# Substitutions in a nanobody directed at an actinomycete polyketide cyclase

The target is a polyketide cyclase from Actinomycetes.

Target sequence: MARRDLVTGATTEVTVTVDLPPERVWDLAVDVTRIGEWSPECVRAGWTSRAGAVPRAGDRFRARNRYPDGFVATVECVVTEAVRPAVFAWVVLDDARDAARPGSLWRYDLRAAGKGTVVTQTFTHGPGLTGLREGAESGLGPEVVAGRLAQLRRNMTVTLRAMAGAAGR

Starting nanobody, numbered sequentially rather than by an antibody scheme: QVQLQESGGGLVQAGGSLRLSCKASGIISSNPVMTWYRQAPGKERELVALIIPGSLTHTVDSVKGRFTISRDNVQNTVYLEMNNLKPEDTAVYYCNAKRSSSGIDYWGQGTQVTVSS

Modelled complex:
């Protein structure tokens, strides 16, 4: 009997409106070195590929996350799409480091709305091995997935609002 | 060579409290899912509580509100705080860690909890 995969494809998104043109918002979103200014989870990040002025698909960055219990994790990320000023997307690798089978997929979608920008950030769980997958497979699957998606939605809301606040300065 | 060691079990009267500890030694390369299971005589091992990365915790309905799982990553220790214990909680309690990259489970030897009426 095939096991139901409750984790692959699990997704959530947050949408906010920012009072800046899409180019300005995109430039904030792609500056991974500033992610620690807005993310409640990611402490810092830095590019590990050869630096260019504009990120592009295939570029890599490393992020350091701190969790409430004091655990610190380093994750590897690969940019999958970067189309200024509309899209910035990346995957987070699992231990297998296969970008075609990532732990998660993340994206910003930006759309002009008058003088401002509608920003949507989306998280999708990939086919990779993650602590969430292990937890969901331990016998409380739907509850575990729902709890993590709710936590992610809260963190993403904080992130987007912090970026919007920084952009307004 | 990961070893898990449970402690804190014992004999307690109904309504009492115990705190179980699960100390990990050896190399665990990631923040694993840590789980408490229990097994009463003649019954199958059952999940009690788990903690996943991000400090998300879950407990089964039969112990909800009475048991709390937590983690101290400095001490490499996971706890199960058990309050308002009932005779039905009598079991051997096992700690489990799953190493996601290898798929290998690590189990402790268990600690006995006996709740007298």
């Amino acid at each position: 009997m095939a096991r139901r995969d409750l984790v692959t494809g699990a997704t959530t998104e947050v949408t906010v409106t920012v009072d800046l043109p899409p180019e300005r918002v995109w430039d904030l979103a792609v500056d991974v070195t500033r992610i620690g200014e807005w993310s409640p989870e990611c402490v810092r990040a830095g590019w590990t590929s050869r630096a260019g002025a504009v990120p592009r698909a295939g570029d890599r960055f490393r992020a350091r996350n701190r969790y409430p219990d004091g655990f610190v994790a380093t994750v590897e990320c690969v940019v999958t799409e970067a189309v200024r000023p509309a899209v910035f997307a990346w995957v987070v690798l699992d231990d297998a480091r296969d970008a075609a089978r990532p732990g998660s997929l993340w994206r910003y979608d930006l759309r002009a709305a008058g003088k401002g920008t509608v920003v949507t950030q989306t998280f999708t769980h990939g086919p990779g091995l993650t602590g969430l997958r292990e937890g969901a497979e331990s016998g409380l699957g739907p509850e575990v997935v729902a709890g993590r998606l709710a936590q992610l939605r809260r963190n993403m809301t904080v992130t987007l609002r912090a970026m919007a606040g920084a952009a307004g300065r | 060579q990961v070893q898990l060691q449970e402690s804190g079990g014992g004999l307690v009267q109904a309504g009492g409290s115990l705190r179980l500890s699960c100390k990990a030694s050896g190399i665990i390369s990631s923040n694993p899912v840590m789980t408490w299971y229990r097994q009463a005589p003649g019954k199958e091992r059952e999940l009690v509580a788990l903690i996943i990365p991000g400090s998300l915790t879950h407990t089964v309905d039969s112990v909800k509100g009475r048991f709390t799982i937590s983690r101290d990553n400095v001490q490499n220790t996971v706890y199960l705080e058990m309050n308002n214990l009932k005779p039905e909680d009598t079991a051997v309690y096992y700690c489990n860690a799953k190493r996601s990259s290898s798929g290998i489970d690590y189990w402790g030897q268990g600690t006995q909890v006996t709740v007298s009426s």

All structures and effects on binding described here are computed, and none has been measured.

Step 1. The substitution H58F in CDR2 makes the modelled interaction much stronger. Histidine hydrogen-bonds to target E143 and rests against it and V144. Phenylalanine gives up the bond but extends along the same helix to target G147, while binder L50 gains contact with target G135. Covering this largely nonpolar patch seems to be worth more than the hydrogen bond. The variant becomes the parent, the design on which further substitutions are made.

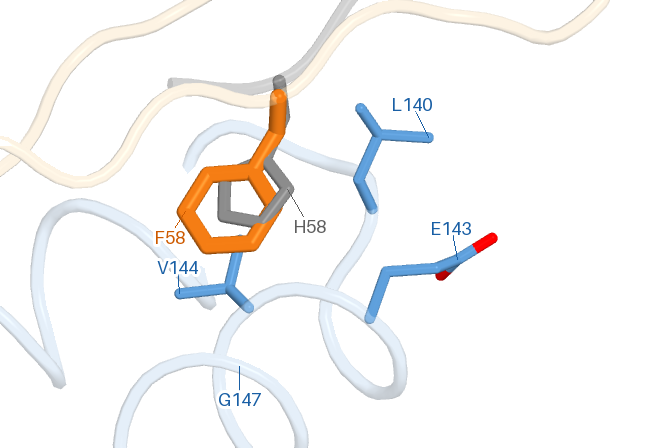
H58F beside target L140, E143, V144 and G147, with the old side chain gray, the new one orange and target residues blue. Only one of the repeated predictions is pictured each time, with dashes for its possible hydrogen bonds; the discussion ignores those that don't recur across predictions.

Step 2. Together, S55A and F58L in CDR2 and S100R in CDR3 are expected to hurt. Alanine loses the serine's hydrogen bonds to target D69, and leucine falls short of target G147. Arginine keeps the backbone hydrogen bond to target E134 and adds contact with target L129. The CDR2 losses may outweigh that gain, although the effects cannot be separated. The parent is kept.

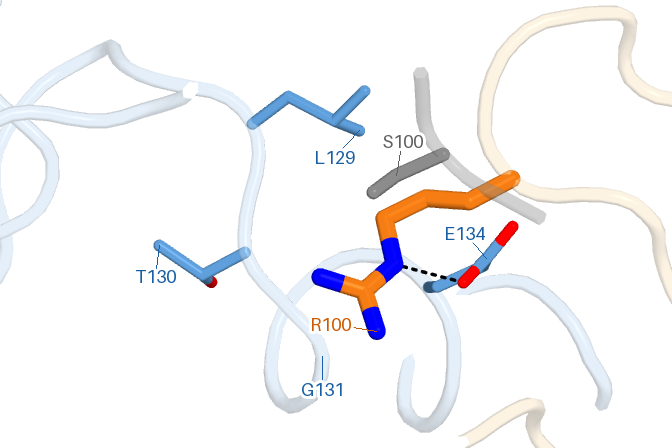
S100R with target L129, T130, G131 and E134.

Step 3. S30T in CDR1 leaves the modelled interaction essentially unchanged. Serine and threonine both only graze target F71, so the added methyl group has little to engage. It is not carried forward.

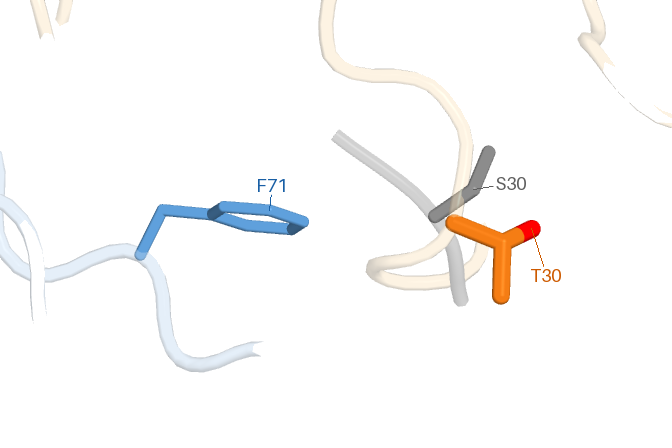
S30T near target F71.

Step 4. A variant with S29P, P53R and S101K, one in each CDR, is inferior by the score. Proline at 29 loses a marginal contact with target F71. Arginine at 53 lies against target Y67 and F71 instead of G131, and lysine at 101 only brushes target D95 and E134, whereas serine sat against D95. Binder V33 and L50 also lose contact with target G131 and G135, respectively. A looser fit on that helix may explain the result, and the parent stands.

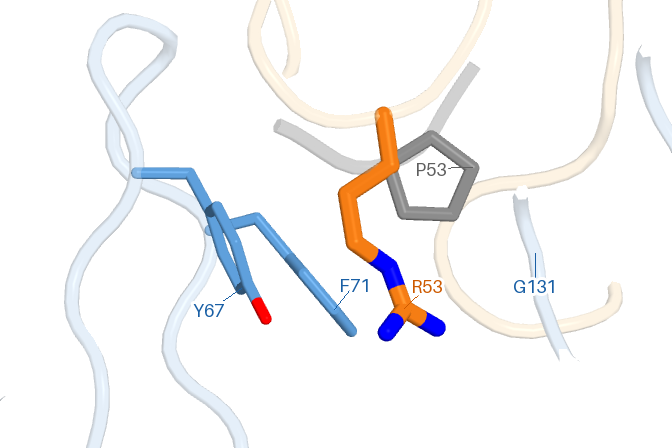
P53R with target Y67, F71 and G131.

Step 5. S101T in CDR3 is expected neither to help nor to hurt. Threonine meets target D95 as serine does and finds no new partner, so S101 stays.

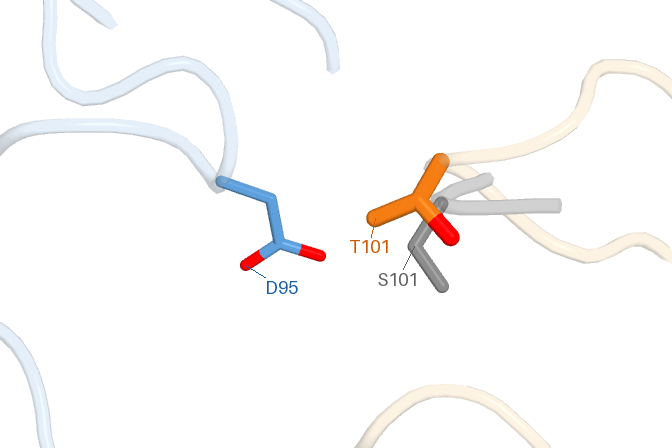
S101T near target D95.

Step 6. With G54F in CDR2, the modelled interaction gets stronger. Glycine offers only a backbone hydrogen bond to target Q151. Phenylalanine keeps it and sets its ring against target Y67, G131, L132 and R148. The ring probably fills space that glycine leaves open, which would offset the contacts lost between binder V33 and target G131 and between binder S101 and target D95. This design is the new parent.

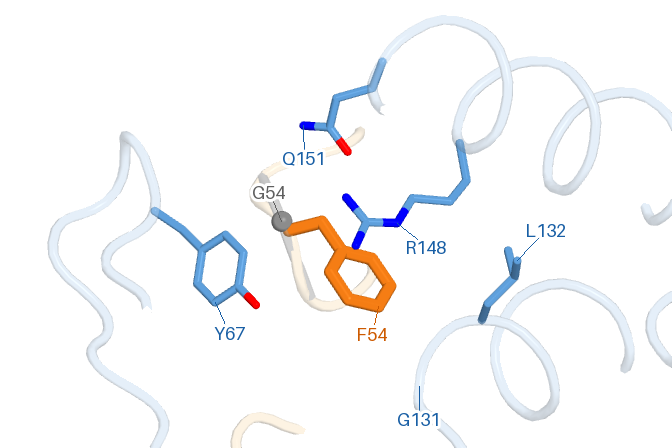
G54F among target Y67, G131, L132, R148 and Q151.

Step 7. The combination of S30G in CDR1 with S100R and S102R in CDR3 is superior by the score. Position 30 has no lasting contact before or after. Where serine simply rested on target E134, R100 makes a backbone hydrogen bond to it and salt bridges with both E134 and E137. R102 replaces an unengaged serine and pairs with target D95, while binder S101 gains a hydrogen bond to D95 and contact with target L129. Charge complementarity with this acidic surface is a likely cause, though no substitution is isolated. All three enter the parent.

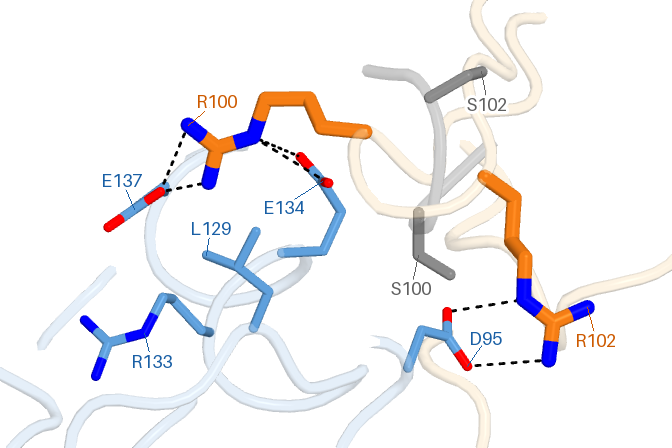
S100R and S102R with target D95, L129, R133, E134 and E137.

Step 8. L56D in CDR2, with R100G and S101T in CDR3, makes the modelled interaction much weaker. Leucine lies against target R148 and Q151, which aspartate hardly reaches, and binder F58 loses target G147. Glycine at 100 keeps the backbone hydrogen bond but forfeits the salt bridges. Threonine preserves the contacts of S101 and is neutral in step 5, so the other two substitutions are the likelier causes. None is retained.

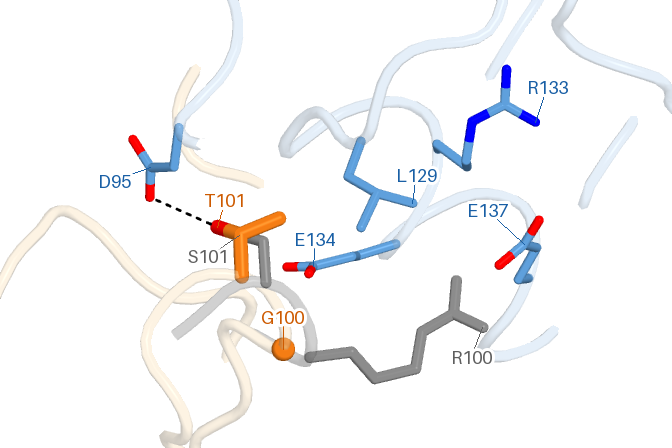
S101T and R100G with target D95, L129, R133, E134 and E137.

Step 9. R102A in CDR3 is about level with the parent by the score. Alanine loses the salt bridge to target D95 and makes no stable contact of its own. That bridge thus appears dispensable, which points toward R100 as the more useful arginine of step 7. The parent keeps R102.

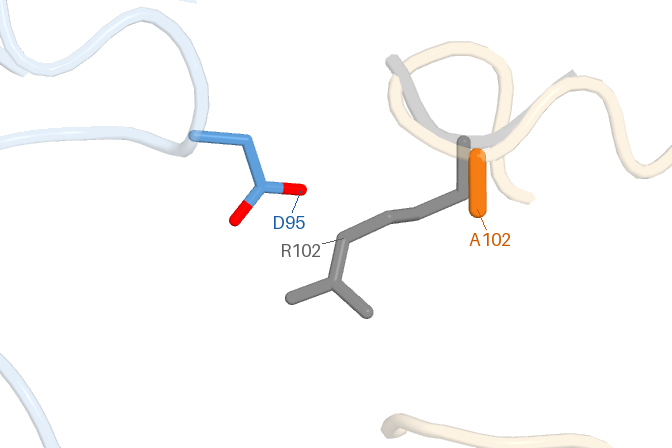
R102A near target D95.

Step 10. The modelled interaction hardly changes with F54W in CDR2. Tryptophan retains the contacts with target Y67, L132 and R148 and the backbone bond to Q151, and also reaches G131. Nearby, binder S55 loses a hydrogen bond to target D69 as binder N73 gains one. The site seems to accept either ring, and F54 remains.

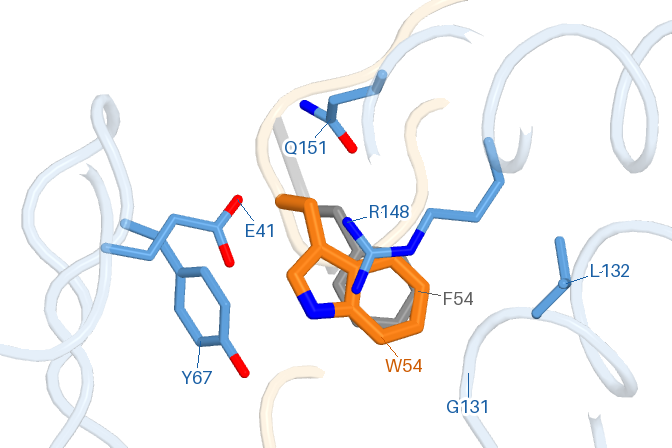
F54W among target E41, Y67, G131, L132, R148 and Q151.

Step 11. N31W in CDR1 is expected to make little difference. Asparagine already rests on target F71, and the much larger tryptophan picks up no further partner. The parent is unchanged.

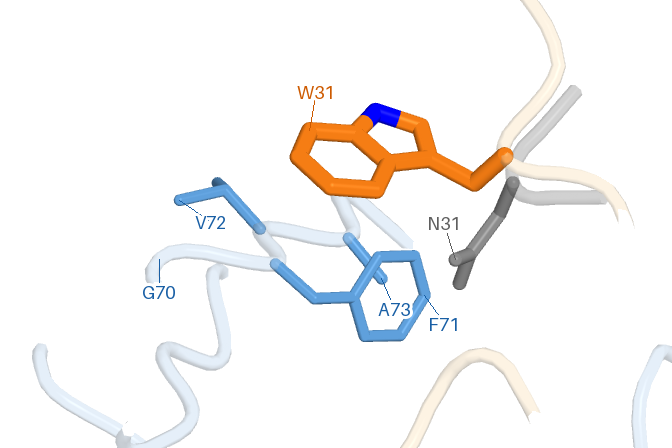
N31W with target G70, F71, V72 and A73.

Step 12. By the score, T59Y in CDR2 is comparable to the parent. Threonine skims target L140 and E143, tyrosine skims only L140, and binder V60 loses its contact with that leucine. Position 59 appears peripheral, and the substitution is dropped.

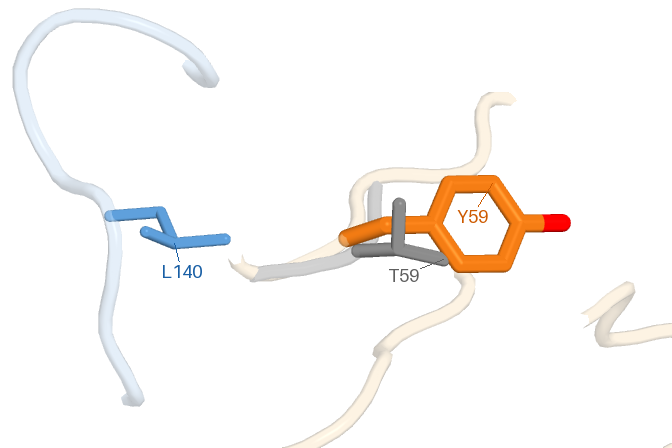
T59Y near target L140.

Step 13. I52R in CDR2 is expected to hurt greatly. Isoleucine sits against target V144, whereas with arginine the complex cannot be modelled reliably, so there are no new contacts to interpret. A long, charged side chain plausibly fits poorly at this nonpolar spot. I52 is kept.

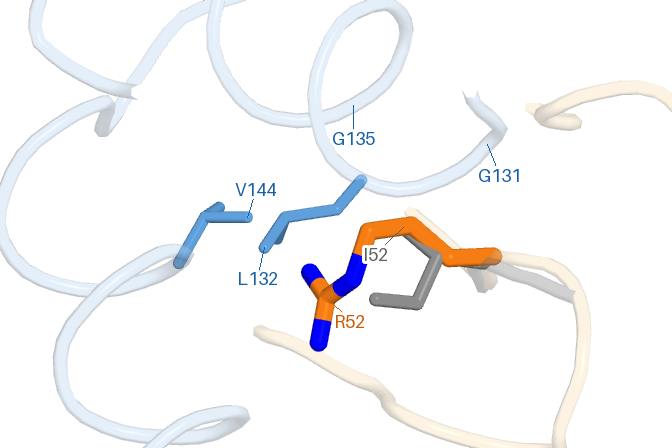
I52R with target G131, L132, G135 and V144.

Step 14. When CDR2 carries L50W, F54Y and L56Q, the modelled interaction gets weaker. Leucine at 50 touches target G135, while tryptophan hydrogen-bonds to its backbone and spreads over S138, G139, L140 and V144. Binder L47 meanwhile loses target G139 and L140, so part of that gain is merely an exchange. Tyrosine at 54 behaves much like phenylalanine. Glutamine at 56 trades packing against target R148 and Q151 for contact with G147 and hydrogen bonds to the helix backbone, and binder F58 loses G147. The new bonds apparently fail to repay the disturbed packing, and the parent stands.

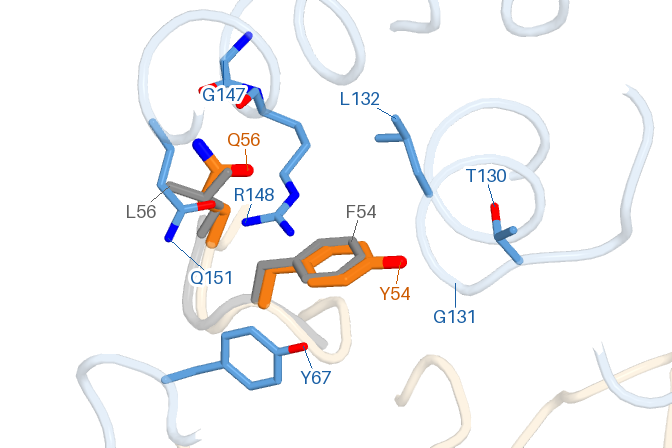
F54Y and L56Q with target Y67, G131, L132, G147, R148 and Q151.

Step 15. A design with P53F in CDR2 and S101D and R102Y in CDR3 is far inferior by the score. Proline touches only target G131, but F53 also claims Y67, L132 and R148, perhaps competing with binder F54, which loses L132. D101 gives up the hydrogen bond to target D95 and brings negative charge close to both D95 and E134. Y102 loses the salt bridge, a loss tolerated in step 9. Crowding and charge repulsion are therefore the likelier causes, and the variant is discarded.

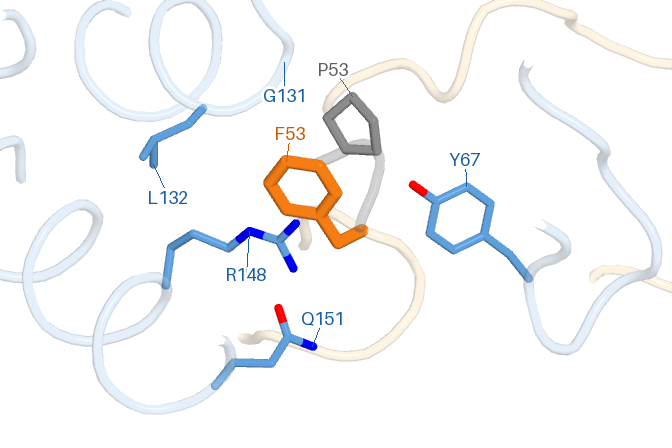
P53F among target Y67, G131, L132, R148 and Q151.

The best design overall is that of step 7, carrying S30G, G54F, H58F, S100R and S102R. Its modelled interaction is much stronger than that of the starting nanobody, and its interface is predicted with confidence.

Final sequence: QVQLQESGGGLVQAGGSLRLSCKASGIISGNPVMTWYRQAPGKERELVALIIPFSLTFTVDSVKGRFTISRDNVQNTVYLEMNNLKPEDTAVYYCNAKRRSRGIDYWGQGTQVTVSS

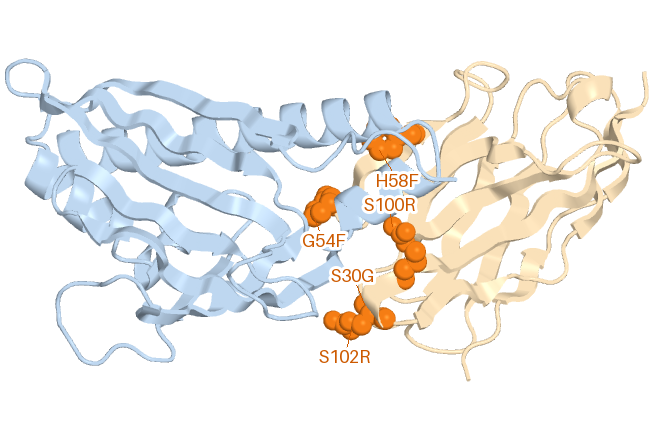
The final complex, with the target pale blue, the binder pale orange and side chains that differ from the start as orange spheres.

The predictions favor a largely hydrophobic CDR2 against this target. The clearest gains come from aromatic rings at two binder positions: phenylalanine at 58, over target E143, V144 and G147, and phenylalanine or equally tryptophan at 54, against target Y67, L132 and R148. Isoleucine at 52 is favored over arginine. Evidence from combined substitutions also supports keeping L50, P53 and L56 for packing and S55 for hydrogen bonding to target D69.

In CDR3, the predictions favor side chains that complement the target's acidic residues: probably arginine at 100 for E134 and E137, and a small hydroxyl residue at 101 beside D95. Binder positions 30, 31, 59 and 102 are indifferent to the single substitutions tried. The models argue against positive charge at 52 and, less directly, against polar residues at 56, negative charge at 101, and bulky side chains at 50 or 53 that may disturb their neighbors' contacts.